Student: Which surface of the target, a PRC-barrel domain-containing protein from Rhodobacterales, does this antibody Fv cover?

Target: MTTGNHNLIAANDVSGTAVYGADNSKVGSIDRVMIDKRSGKVAYAVMTFGGVLGIGGSERPVPWNTLTYDTDLGGYKTSITEDQLKTAPQSQSGWENDRDWETRTHQTYGTQPYWI

Starting design: VH: QVQLVQSGAEVKKPGSSVKVSCKASGYTFTRYAYNWVRQAPGQGLEWMGRIYAGPGNTDYNGKFKGRVTITADKSTSTAYMELSSLRSEDTAVYYCARSDASSDVIQYWGQGTLVTVSS VL: DIVMTQTPLSLPVTPGEPASISCRSSKSVVSSFGIHKLYWYLQKPGQSPQLLIYQLSNRFSGVPDRFSGSGSGTDFTLKISRVEAEDVGVYYCAQDGLTDVTFGGGTKVEIK

Backbone model:
């Protein structure tokens, strides 16, 4: 068995990548990433928070810079708090084209928008 | 309907290896984790490990000391568990069980594969 | 690792009456978001286990409402408000910690 530390992951393979909270318990997983077409940067992870919201919870886009890779866990740690998750604007169809929604989302998570 | 179909029963000699397969139905194989849980005759459940089918990382129960290897083949939607250096106490029914990768809740179980280790 | 201790080991019941199964963990199963990573499974005779309750008290899809989970910290209870013949089998509690999953020893529920 080989447990390598990989610096890259194919975008198609990101689904199922674990996200951990401060106590290293799993809080959710990534479904997909949203890439800013112009800069090529990853802007958001679209996640489910099954470790917090249970089975069947809706997808939640979170700013990519709330996630920090942790090689020991083999996934990402998040700075997102329960309060932030509960107060974040709900995503609706077309959210990725809604700059007002994106601005409120970044404000909730305390992150600088990717377009600045 | 979620289905996990495991390979058939096996009879093995001590010291050999066994590889059990678990074929998942569904186009979202990579969004789940596949757990392996065994049950010796008349005994309780013992978790062996899991693989997250998307990123490919694994967690193992240290009791098995590297005798277990869990893999996933995305192209066939199939998870595998290989147990090496078999002993008679490894006689058990081996279950694969799908968990939601986001919650790790084990939701669905395969039918089980009986592995008998005897001389 | 976390040890899960179930009581009783065997629970004979009369149909129509309530049943209660206890599970104790050696360490807290509560995550940083306040979620109990505590689960209940039923293994009916000759069958694979099936999920009943997840994250302490949530019934899985298709599980009758006569099943309920409760507890806190390290002490947990599964209740069956009115046992039916189809409820016979072995009940397992489980926790899913950081890197491992552990099951309790099981409680065999049978009709007396």
């Amino acid at each position: 068995m080989t447990t390598g530390n990989h610096n890259l992951i194919a975008a198609n393979d990101v689904s199922g990548t674990a996200v951990y909270g401060a106590d290293n318990s799993k809080v959710g997983s990534i479904d997909r990433v949203m890439i800013d077409k112009r800069s090529g940067k990853v802007a958001y992870a679209v996640m489910t928070f099954g470790g917090v919201l249970g089975i069947g919870g809706s997808e939640r886009p979170v700013p990519w810079n709330t996630l920090t890779y942790d090689t020991d866990l083999g996934g990402y740690k998040t700075s997102i708090t329960e309060d932030q998750l509960k107060t974040a604007p709900q995503s609706q169809s077309g959210w990725e084209n809604d700059r007002d929604w994106e601005t409120r989302t970044h404000q909730t998570y305390g992150t600088q928008p990717y377009w600045i | 309907q979620v289905q996990l179909v495991q390979s058939g029963a096996e009879v093995k000699k001590p010291g050999s290896s066994v590889k059990v397969s678990c074929k998942a139905s569904g186009y979202t194989f990579t969004r789940y984790a596949y757990n392996w849980v065994r049950q010796a005759p008349g005994q309780g459940l013992e978790w062996m490990g899991r693989i997250y089918a998307g990123p490919g990382n694994t967690d193992y129960n240290g009791k098995f000391k590297g005798r277990v290897t869990i893999t996933a083949d995305k192209s066939t939607s199939t998870a595998y568990m290989e147990l090496s250096s078999l002993r008679s106490e490894d006689t058990a029914v081996y279950y694969c069980a799908r968990s939601d990768a986001s919650s790790d809740v084990i939701q669905y179980w395969g039918q089980g594969t009986l592995v008998t280790v005897s001389s | 690792d976390i040890v899960m201790t179930q009581t009783p080991l065997s629970l004979p019941v009369t149909p129509g009456e309530p049943a209660s199964i206890s599970c104790r963990s050696s360490k807290s199963v509560v995550s940083s978001f306040g979620i109990h990573k505590l689960y209940w499974y039923l293994q009916k005779p000759g069958q694979s286990p099936q999920l009943l309750i997840y994250q302490l008290s949530n019934r899985f899809s298709g599980v009758p409402d006569r099943f309920s989970g409760s507890g806190s910290g390290t002490d947990f209870t599964l209740k069956i408000s009115r046992v039916e013949a189809e409820d016979v089998g072995v009940y397992y509690c489980a926790q899913d910690g950081l890197t491992d999953v552990t099951f309790g020893g099981g409680t065999k529920v049978e009709i007396k």

Tutor: Mainly the strands and loops around target K26, extending to T48 through V52 and to T81 and E82. Numbering is sequential along each chain. All structures and binding effects here are predicted from modelled interfaces, not measured.

Student: Light-chain F33 rests against target V27, V52, T81 and E82. After F33K, how well does the antibody bind?

Tutor: Far less well, the predictions say. No reliable pose emerges; presumably a charge suits this partly hydrophobic patch poorly.

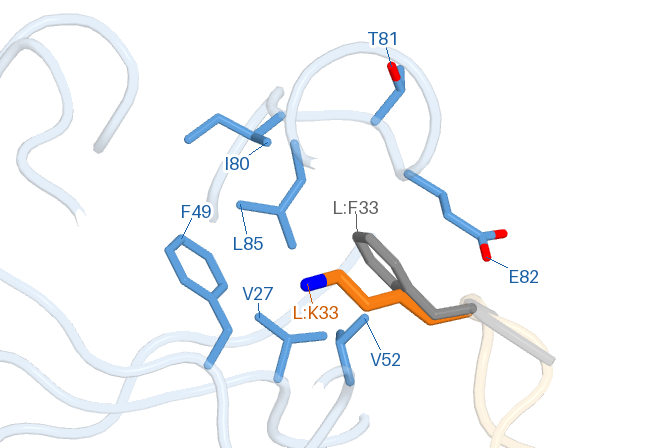
Light-chain F33K overlaid on the earlier pose near target V27 and E82, with the old side chain gray, the new orange and target residues blue. Each close-up shows one of several predicted models, with close polar atoms joined by dashes; a bond that most other predictions lack is treated as absent in the text.

Student: The backbone of heavy-chain A101 hydrogen-bonds to target K26. Does A101T hold on as well?

Tutor: Yes, about as well in the model. Threonine keeps that bond, touches target G16 and hydrogen-bonds to S29, without clear benefit. The starting design stays.

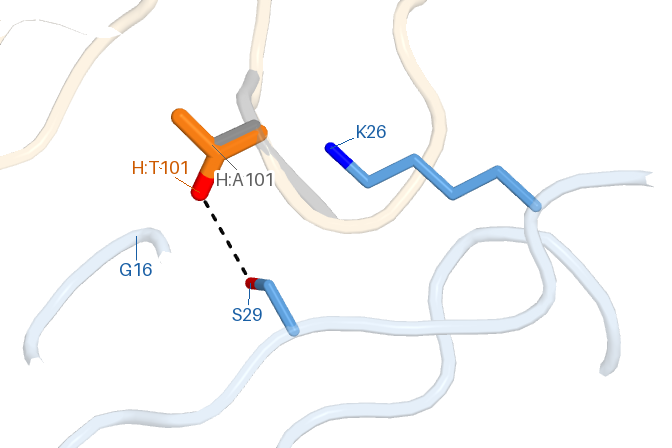
Heavy-chain A101T with target G16, K26 and S29.

Student: Light-chain L98 lies against target N24 and S25. Does L98P enhance binding?

Tutor: No, it reduces predicted binding. Proline makes no lasting target contact and may constrain the loop unfavorably.

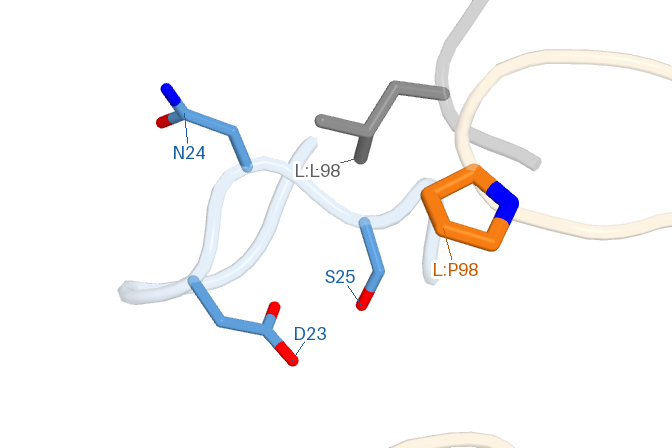
Light-chain L98P with target D23, N24 and S25.

Student: Heavy-chain D104 forms a salt bridge with target K26. Does D104S make the antibody stick better?

Tutor: No, predicted binding stays roughly level. Serine loses the contact, so the bridge seems dispensable, though aspartate is retained.

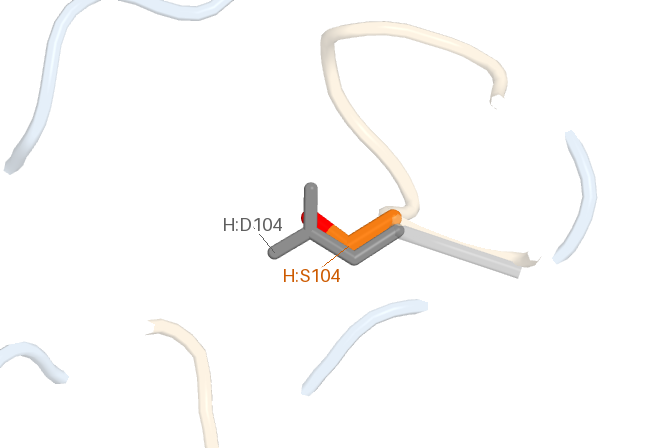
Heavy-chain D104S, with the old binder overlaid on the new pose.

Student: Would light-chain L98S, replacing the leucine beside target N24 and S25, loosen the grip?

Tutor: No, the modelled grip is about the same, and leucine stays. Serine also loses those contacts, suggesting that proline's problem is its backbone geometry.

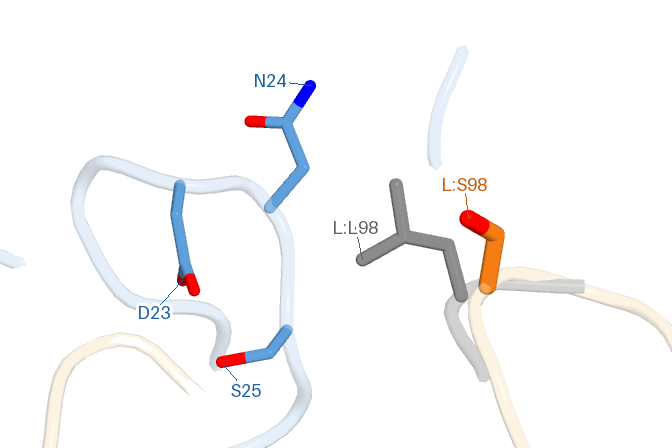
Light-chain L98S with target D23, N24 and S25.

Student: This step pairs heavy-chain A101T, at the position bonded to target K26, with light-chain S31N, whose serine grazes target D23, S25 and G51. How well does it bind?

Tutor: Better, by prediction, making it the best design so far. Threonine again meets target G16 and S29, while asparagine hydrogen-bonds to the K26 backbone. Since A101T alone is neutral, asparagine's longer reach probably helps, alone or together with threonine.

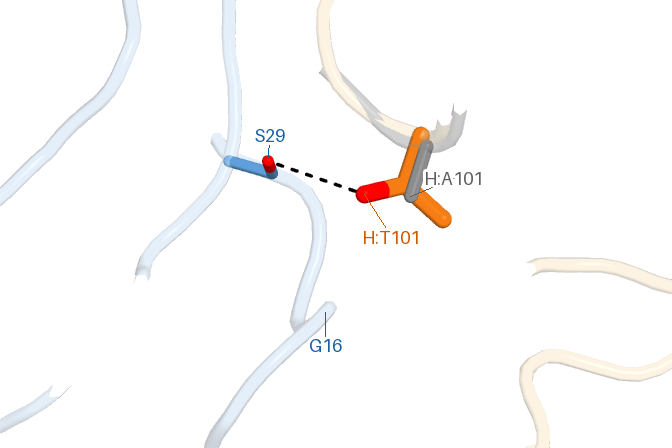
Heavy-chain A101T with target G16 and S29.

Student: Light-chain S32 now hydrogen-bonds to target S25, which light-chain L98 also touches. With S32Y and L98I, does the antibody hold on as well?

Tutor: Yes, and better in the model, so both carry forward. Tyrosine keeps the backbone bond to target S25 and spreads across G21, A22, D23 and V27; isoleucine only brushes N24 and S25. The ring's broad packing is a plausible reason, but neither substitution is isolated.

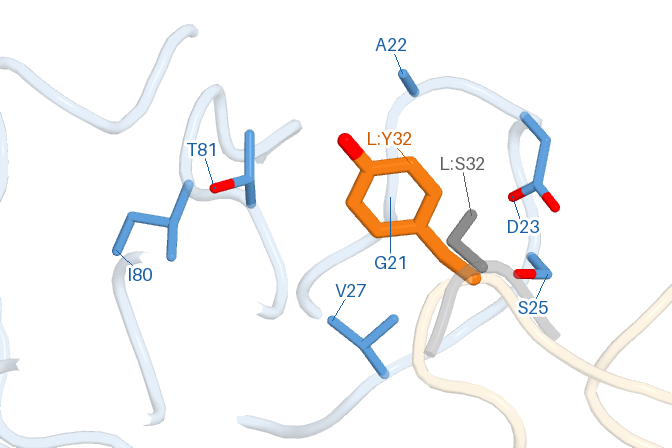
Light-chain S32Y with target G21, A22, D23, S25 and V27.

Student: Heavy-chain D100 has no persistent target contact. Does D100E enhance binding?

Tutor: No, predicted binding falls. Glutamate makes no stable contact either, and small shifts elsewhere don't clearly explain the loss.

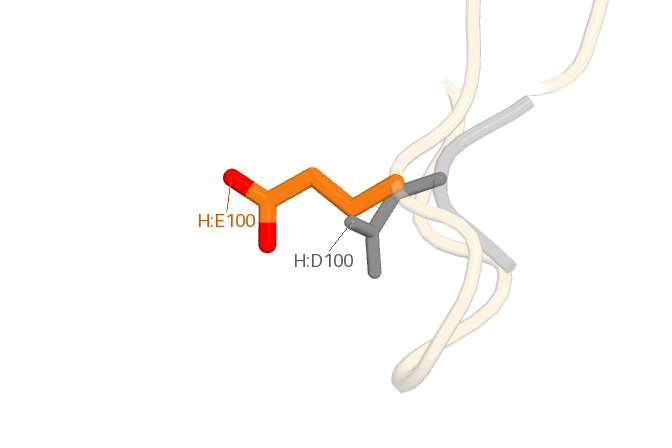
Close-up of heavy-chain D100E.

Student: Heavy-chain P55 touches target T17, and light-chain Y32 covers target G21 through D23 and V27. Do P55V and Y32V together improve sticking?

Tutor: No, computed binding is far worse. Heavy-chain V55 still touches target T17, but light-chain V32 reaches only target D23 and loses the S25 bond. Removing the ring may be costly, though either substitution could contribute.

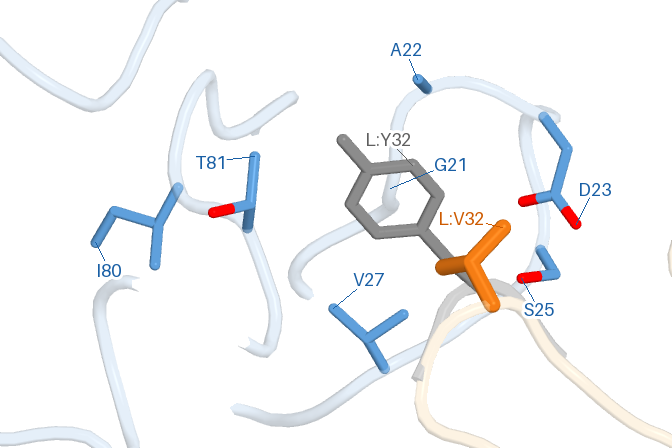
Light-chain Y32V with target G21, A22, D23 and S25.

Student: Heavy-chain S102 nestles against target G28 and T48 and bonds backbone to backbone with G50; light-chain D96 skims target K26. Would S102T with D96E lose grip?

Tutor: Yes, the predicted grip loosens greatly. Threonine hydrogen-bonds to target S29 and T48 but loses G28 and G50, while glutamate still only skims K26. Light-chain G97 also loses its backbone bond to target K26. Extra bulk at either position may displace the loops.

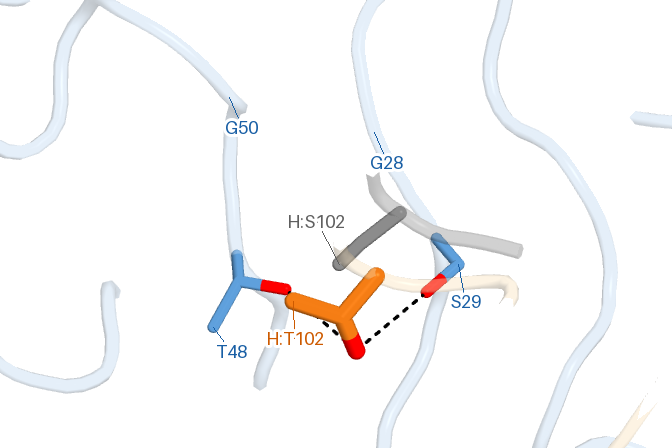
Heavy-chain S102T with target G28, S29, T48 and G50.

Student: Light-chain I98 only brushes target N24 and S25. How is binding after I98G?

Tutor: Predicted to be about as before, so isoleucine stays. Glycine lightly contacts target Y20 and K26; a side chain here apparently adds little.

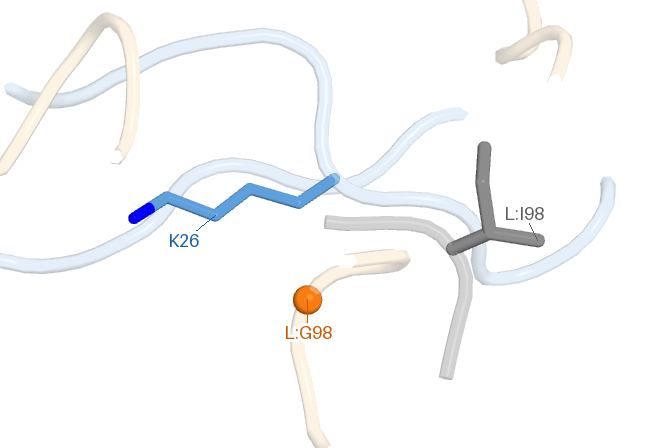
Light-chain I98G near target K26, with the old binder overlaid on the new pose.

Student: Light-chain F33 now sits among target V27, F49, I80, T81, E82 and L85. Does F33Q hold on as well?

Tutor: No, its expected hold is far weaker, with no dependable pose. Glutamine is uncharged, so losing the hydrophobic ring seems damaging in itself.

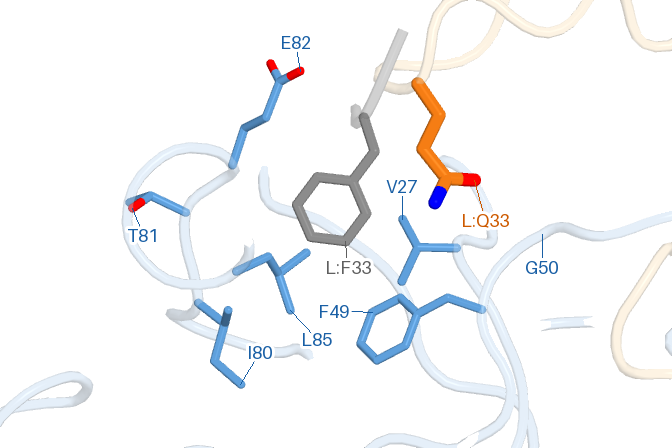
Light-chain F33Q with target V27, F49, I80 and L85.

Student: Does light-chain F33D, replacing the ring in that same pocket, enhance binding?

Tutor: No, predicted binding drops sharply, and the pose is again uncertain. Aspartate would probably bury a charge among hydrophobic residues, near the like charge of target E82.

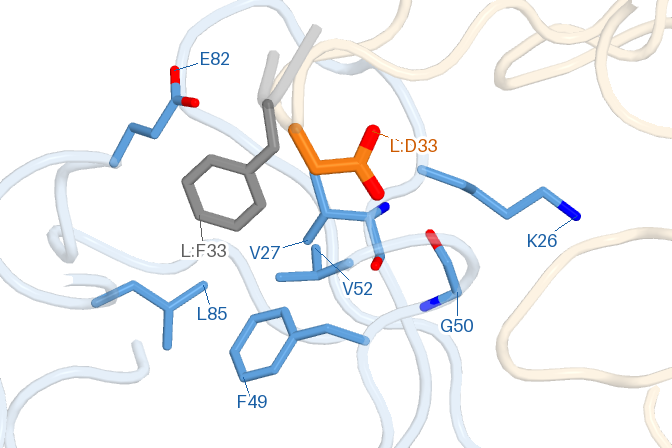
Light-chain F33D overlaid on the earlier pose near target V27, F49, E82 and L85.

Student: Light-chain G97 bonds backbone to backbone with target K26. Does G97L make the antibody stick better?

Tutor: Yes, predicted binding improves, and the substitution is kept. Leucine preserves the bond and leans on target S25, while light-chain I98 and T99 settle against target N24 and Y20, respectively. That packing likely outweighs light-chain Y32 losing target V27.

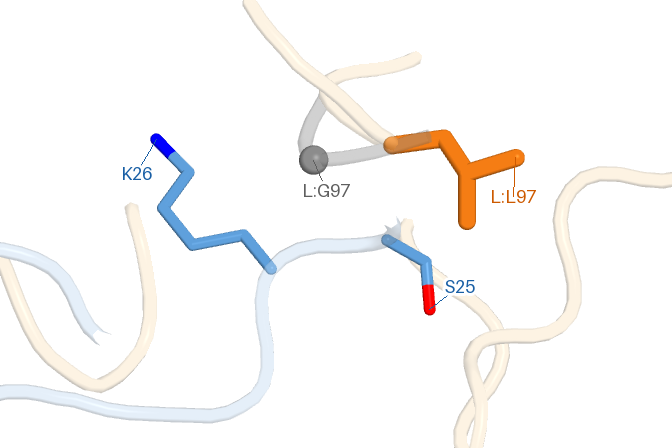
Light-chain G97L with target S25 and K26.

Student: Which design is best overall?

Tutor: The one with heavy-chain A101T and light-chain S31N, S32Y, G97L and L98I. It is predicted to bind far better than the start, with a confidently modelled interface.

Final design: VH: QVQLVQSGAEVKKPGSSVKVSCKASGYTFTRYAYNWVRQAPGQGLEWMGRIYAGPGNTDYNGKFKGRVTITADKSTSTAYMELSSLRSEDTAVYYCARSDTSSDVIQYWGQGTLVTVSS VL: DIVMTQTPLSLPVTPGEPASISCRSSKSVVNYFGIHKLYWYLQKPGQSPQLLIYQLSNRFSGVPDRFSGSGSGTDFTLKISRVEAEDVGVYYCAQDLITDVTFGGGTKVEIK

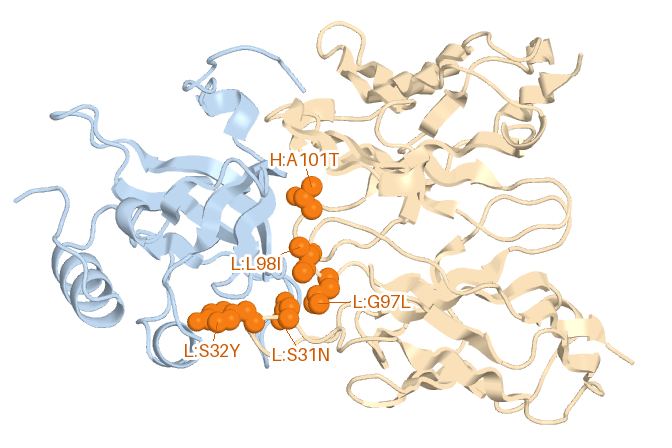
The final complex, with the target pale blue, the binder pale orange and changed side chains as orange spheres.

Student: What does this target want from a binder?

Tutor: In the light chain, the predictions favor an aromatic F33 in the target's hydrophobic pocket, a broad Y32 over target G21 through D23, a polar N31 reaching the target K26 backbone, and a hydrophobic L97 against target S25. In the heavy chain, they favor keeping D100 and, less certainly, a small S102 against target G28 and T48. Heavy-chain 101 and 104 and light-chain 98 are more tolerant.

They disfavor polar or charged residues at light-chain 33 and proline at light-chain 98. They also argue against two pairs whose members remain unseparated: heavy-chain P55V with light-chain Y32V, and heavy-chain S102T with light-chain D96E.